Designing a minibinder for a UPF0102 protein

A methionine lies where strand meets helices in the binding site of UPF0102 protein SAMN05216508_101206 from Eubacterium pyruvativorans. An 82-residue minibinder pairs with that strand and lays a helix alongside. All structures and binding effects here are computed, not measured, and may be mistaken.

Target: MKDRKLLGDLGEEMAAGILYAEGYDILERKFRCRLGELDLILRKNGVICFCEVKTRMNGGESGPEEAVDRRKRHRIRGAAAYYLKEQHLEHAPVTFLVMGIQIMETVDPFLD

Starting binder: MIRIYLVELKVKLKESFYIFKINIFVFGNEEISPEDDEKIKEVLKKGRKKLFEIFKKRNPLLKDVKEPSEKITIKIKDEEEI

A model of the two together, with the target as the first chain:
Amino acid sequence: MKDRKLLGDLGEEMAAGILYAEGYDILERKFRCRLGELDLILRKNGVICFCEVKTRMNGGESGPEEAVDRRKRHRIRGAAAYYLKEQHLEHAPVTFLVMGIQIMETVDPFLD
Amino acid sequence: MIRIYLVELKVKLKESFYIFKINIFVFGNEEISPEDDEKIKEVLKKGRKKLFEIFKKRNPLLKDVKEPSEKITIKIKDEEEI
């Protein structure tokens, strides 16, 4: 079993649940098209939200403030535009979010 | 704005502890604030439960643990600076 995939899938599920509790409607999960992939597509108050979810475990942390850089956002925008056209949402306001999920595991806390 | 949700799961073993922490942060152009902390806590409990089942399969020290003790704290990072 690939733990990284399983943790990534769970991270996306947690992200979706948190955003749903924040009042977002979940429109799509794991959307794929010829231009790229989108982790979560949501909507709140008429605004379409594209959310990237980053899940890290044990020492893979680059820092909690690490953000999706502009090059990655450019690639995501292509897939976003594709989705908006397919759903006839080209005129909807759009925003982007990043949700980071960092998981730390310690077996013997006295040795911190 | 950055929001931090901290979940800590602590499991007492015979001679040690297993600690499992989840830091969740959200940032972007939109302001996102909890409208209902209790709903978010329920999501965190479900996610933590699923994560613990994954780790039980990987860690022999945990295979017999049924009900870990847990503490869930929700902190908003930017609000702590105020």

The methionine, target Met99, touches binder Ile24 and Val26. The binder's second strand makes backbone hydrogen bonds along target Val98 to Asp108, while its helix covers target Leu10, Met14 and Ile103. All replacements are in the binder, each made on the best design so far.

With tyrosine in place of Phe20 and leucine in place of Phe27, the modelled interaction is about the same. Tyr20 hydrogen-bonds to target Glu105, while Leu27 keeps the backbone bond to target Val98 but stops packing against it. Neither replacement is kept.

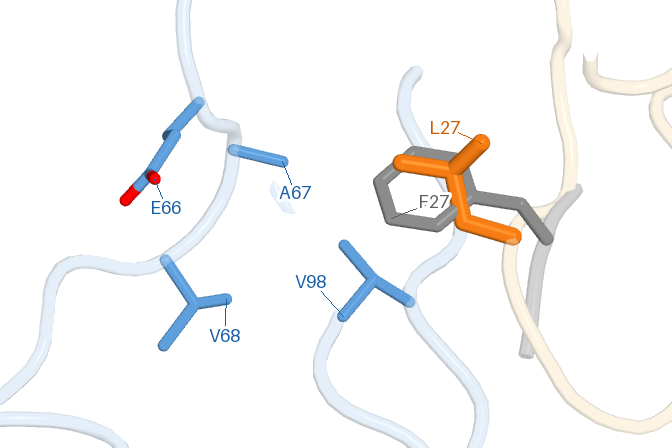
Leucine (orange) in place of Phe27 (gray), with target Glu66, Ala67, Val68 and Val98 (blue). The close-ups each come from a single predicted structure, whose polar contacts are dashed; the text follows the consensus of the predictions, so the two can differ.

Lysine in place of Ser16 and asparagine in place of Lys50 weaken the modelled interaction. Ser16 only grazed the target, whereas Lys50 lay against target Leu10 and formed a salt bridge with Glu13. This design cannot be placed reliably, so the cause stays open.

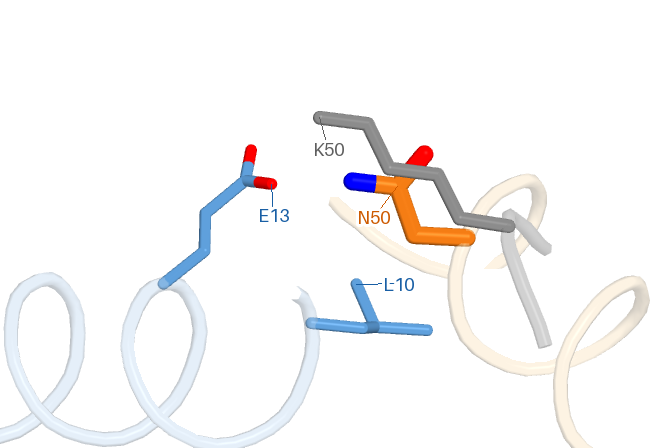
Asparagine in place of Lys50, overlaid on the earlier pose, with target Leu10 and Glu13.

Leucine in place of Phe20 strengthens the modelled interaction and is carried forward. The ring brushed target Met104, and leucine only skims Ile103 to Glu105. The benefit may be indirect, since binder Leu44 now reaches target Ile18, although binder Ile54 leaves target Leu6.

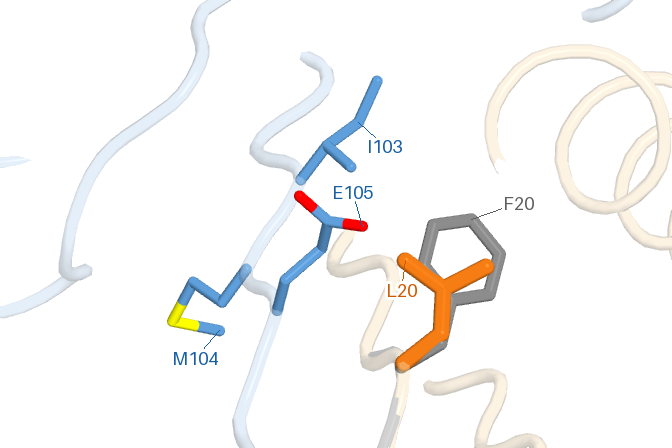
Leucine in place of Phe20, with target Ile103, Met104 and Glu105.

Leucine in place of Gly28 and lysine in place of Pro34 leave the modelled interaction much as it was. Leu28, in a loop, rests on target Leu97, but the binder's helix loses packing on target Ile18. Position 34 has no lasting contact either way.

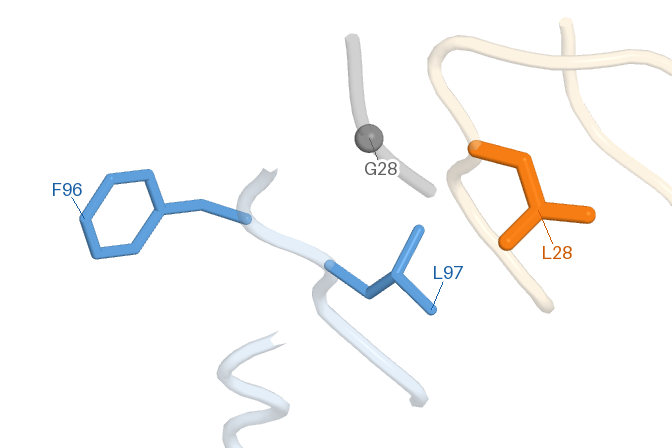
Leucine in place of Gly28, with target Phe96 and Leu97.

Phenylalanine in place of Ile40 also makes little predicted difference. The larger helix side chain spreads from target Glu22 onto Ile18 and Ala21. Binder Tyr5 and Leu44 lose target Ile18, so the ring may simply trade contacts with them.

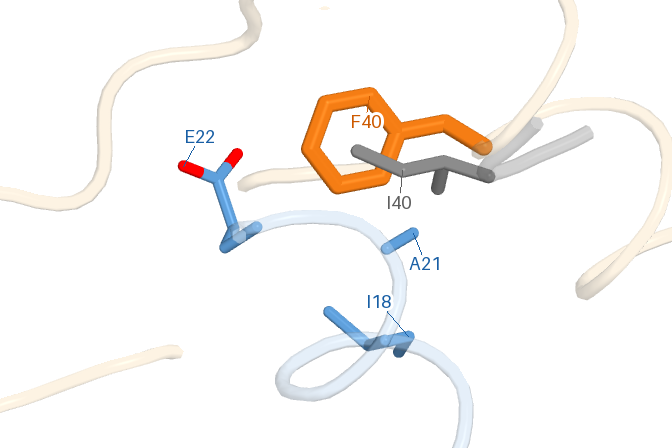
Phenylalanine in place of Ile40, with target Ile18, Ala21 and Glu22.

With phenylalanine back in place of Leu20 and tyrosine in place of Phe25, the modelled interaction gets weaker. Phe20 meets target Glu105, and Tyr25 meets target Pro64, but binder Leu44 again leaves target Ile18. Undoing the earlier leucine replacement is a plausible cause.

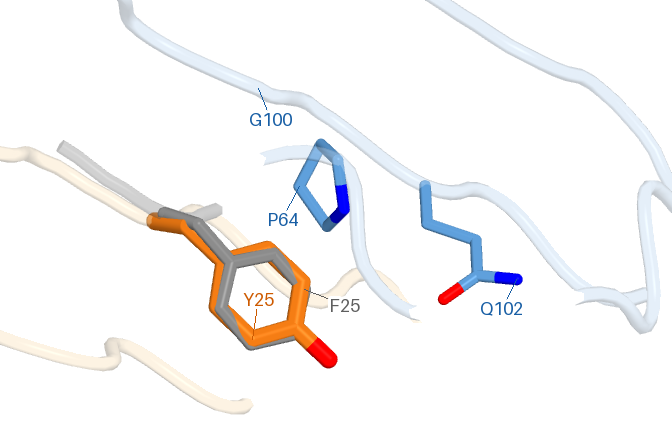
Tyrosine in place of Phe25, with target Pro64, Gly100 and Gln102.

Glutamate in place of Ser16 and tyrosine in place of Lys39 give a weaker modelled interaction. Tyr39 reaches target Gly17 and Tyr20, but position 16 lets go of target Pro109. The binder shifts, and its Phe17 loses the backbone bond to target Asp108. Glutamate may be repelled by the target's acidic tail.

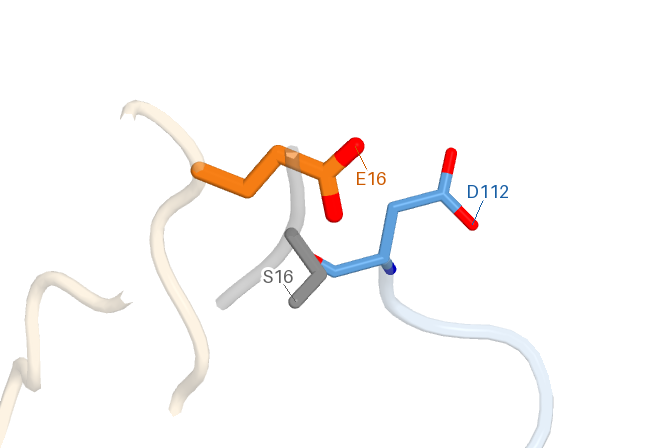
Glutamate in place of Ser16, with the old binder overlaid on the new pose, and target Asp112.

Tyrosine in place of Lys21 leaves the modelled interaction essentially level. Both residues lie against target Met104 and bond to its backbone, so lysine's long carbon chain may already provide what the ring offers.

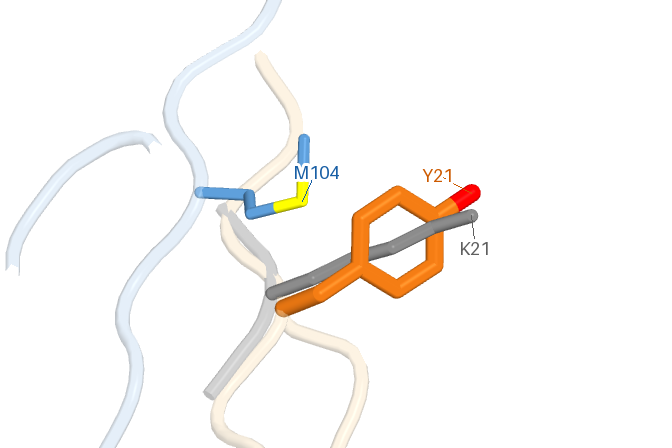
Tyrosine in place of Lys21, with target Met104.

Serine in place of Asn23 and tryptophan in place of Lys39 make the modelled interaction weaker. Ser23 keeps the backbone bond to target Gln102. Trp39 bonds to the backbone of target Gly17 and covers Tyr20 and Ala21, yet binder Val43 and Leu44 come off target Ile18. The bulky ring may unseat the helix.

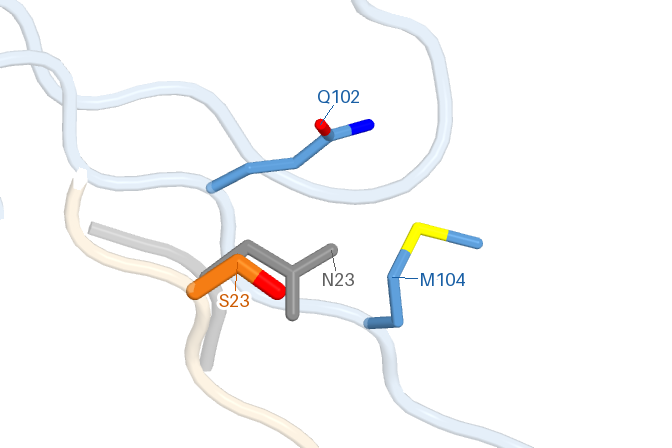
Serine in place of Asn23, with target Gln102 and Met104.

With histidine in place of Ile24, the modelled interaction gets far weaker. Isoleucine nestled among target Ile18, Met99 and Ile101, and the new design has no dependable pose. A polar ring probably suits this greasy patch between helix and strand poorly.

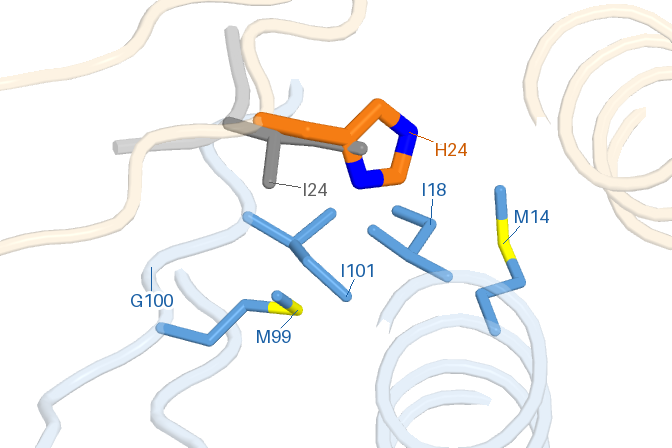
Histidine in place of Ile24, with target Met14, Ile18, Met99 and Ile101.

Alanine in place of Ser33 and proline in place of Arg58 weaken the modelled interaction, leaving the binder's placement uncertain. Ser33 only brushed target Glu22, while Arg58 formed salt bridges with target Asp3 and Glu105. Proline removes that charge and may distort the helix, making it the likelier cause.

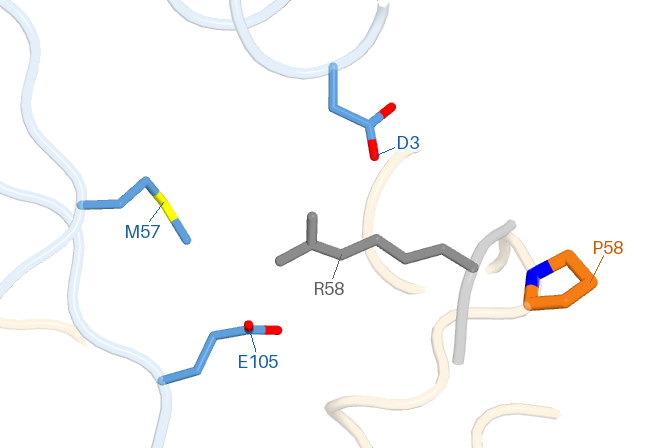
Proline in place of Arg58, overlaid on the earlier pose, with target Asp3, Met57 and Glu105.

Valine in place of Lys50 hardly alters the modelled interaction and is not kept. The salt bridge to target Glu13 disappears while packing on Leu10 remains, suggesting that the charge is dispensable in this design.

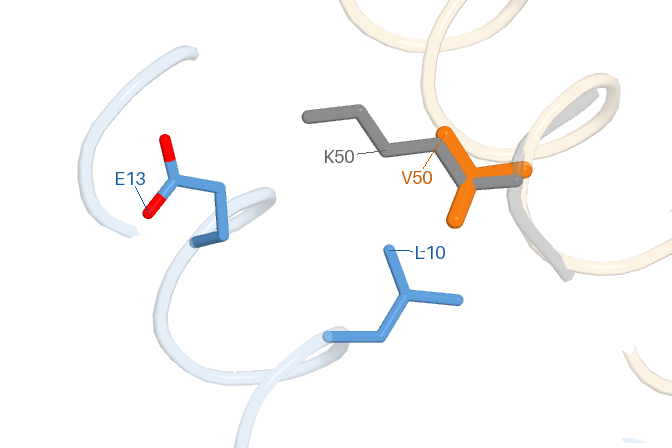
Valine in place of Lys50, with target Leu10 and Glu13.

With glutamine in place of Asn23 and phenylalanine in place of Ile32, the modelled interaction gets stronger, and both join Leu20 in the best design so far. Gln23 keeps the backbone bond to target Gln102. In the loop, Phe32 retains target Leu97 and adds Tyr24, while binder Phe27 gains target Pro64, Glu65 and Val98. Broader aromatic packing may explain the gain, though neither replacement is tested alone.

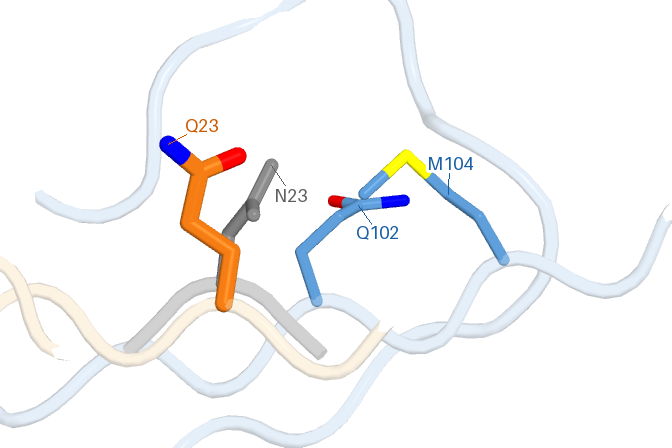
Glutamine in place of Asn23, with target Gln102 and Met104.

Tyrosine in place of Ile40 and methionine in place of Lys50 make the modelled interaction much weaker. Tyr40 hydrogen-bonds to target Glu22 and extends over Ile18 and Ala21. Met50 still touches target Leu10 and Glu13, without the salt bridge. A ring at 40 and an uncharged residue at 50 were each tolerated earlier, so these contacts do not readily explain so large a loss.

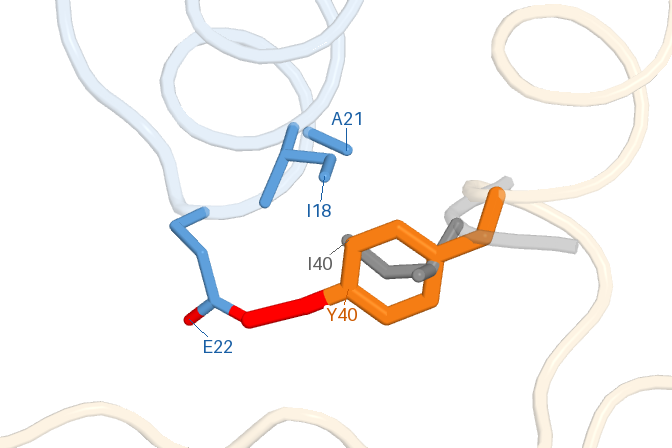
Tyrosine in place of Ile40, with target Ile18, Ala21 and Glu22.

Leucine in place of Phe25 and valine in place of Lys50 yield a weaker modelled interaction. Leu25 holds the backbone bond to target Gly100 but loses Pro64, and Val50 loses target Glu13. Valine alone was neutral in an earlier design, which points toward Leu25 or the combination.

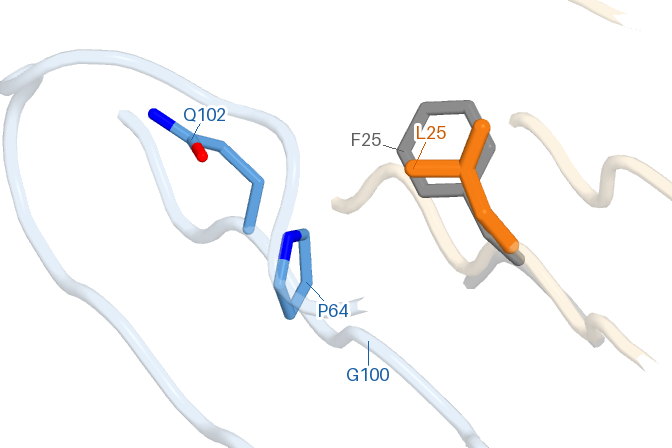
Leucine in place of Phe25, with target Pro64, Gly100 and Gln102.

Asparagine back in place of Gln23 and alanine in place of Asp36 strengthen the modelled interaction, and both are kept. The backbone bond to target Gln102 persists. Asp36 had no stable contact, whereas Ala36 settles against target Ala21 and Glu22. Removing a negative charge near that glutamate may help, as may alanine's preference for helices.

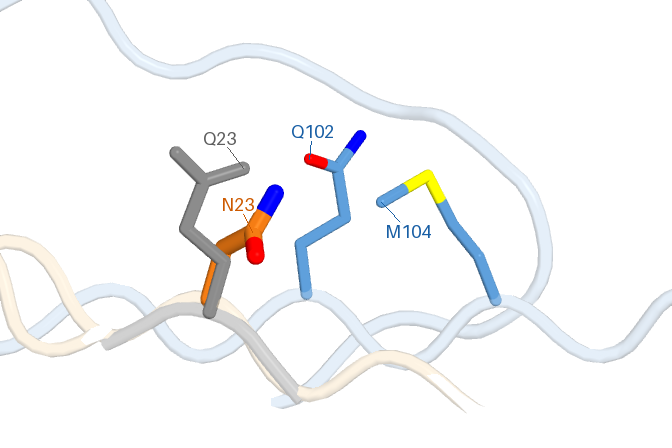
Asparagine in place of Gln23, with target Gln102 and Met104.

With isoleucine in place of Leu20, the modelled interaction gets weaker. Both side chains only graze target Ile103 and Met104, so the contacts offer no explanation. Branching nearer the backbone might fit less well within the binder.

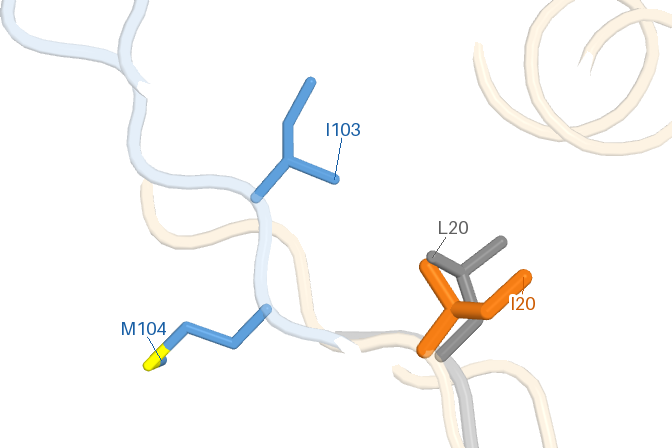
Isoleucine in place of Leu20, with target Ile103 and Met104.

The best design overall carries leucine in place of Phe20, phenylalanine in place of Ile32 and alanine in place of Asp36. Its modelled interaction is far stronger than the starting binder's, and its interface is predicted with confidence.

Final binder: MIRIYLVELKVKLKESFYILKINIFVFGNEEFSPEADEKIKEVLKKGRKKLFEIFKKRNPLLKDVKEPSEKITIKIKDEEEI

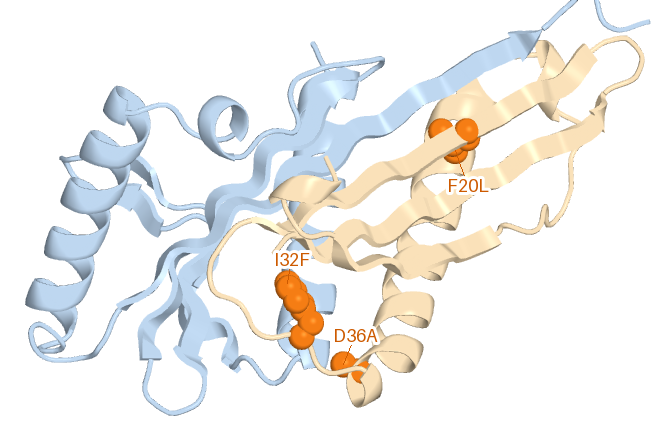
The final complex, with the target pale blue, the binder pale orange and the side chains that differ from the start as orange spheres.

The predictions favor a binder strand whose alternate residues, 17 through 27, pair with the target backbone from Asp108 to Val98. On that strand they favor hydrophobic isoleucine at 24 against target Ile18, Met99 and Ile101, leucine at 20, and probably phenylalanine at 25. On evidence from paired replacements, they also favor an aromatic residue at binder position 32, a small neutral one at 36, and arginine at 58 beside target Asp3 and Glu105. Binder position 50 rests on target Leu10, and no design that replaces its lysine improves the prediction.

The predictions disfavor histidine at binder position 24 and phenylalanine or isoleucine at 20. Less certainly, they disfavor charge at 16, large rings at 39, proline at 58, and tyrosine at 40 combined with methionine at 50. Extra contact from a bigger side chain often brings no predicted gain, particularly when other binder residues lose their hold on target Ile18.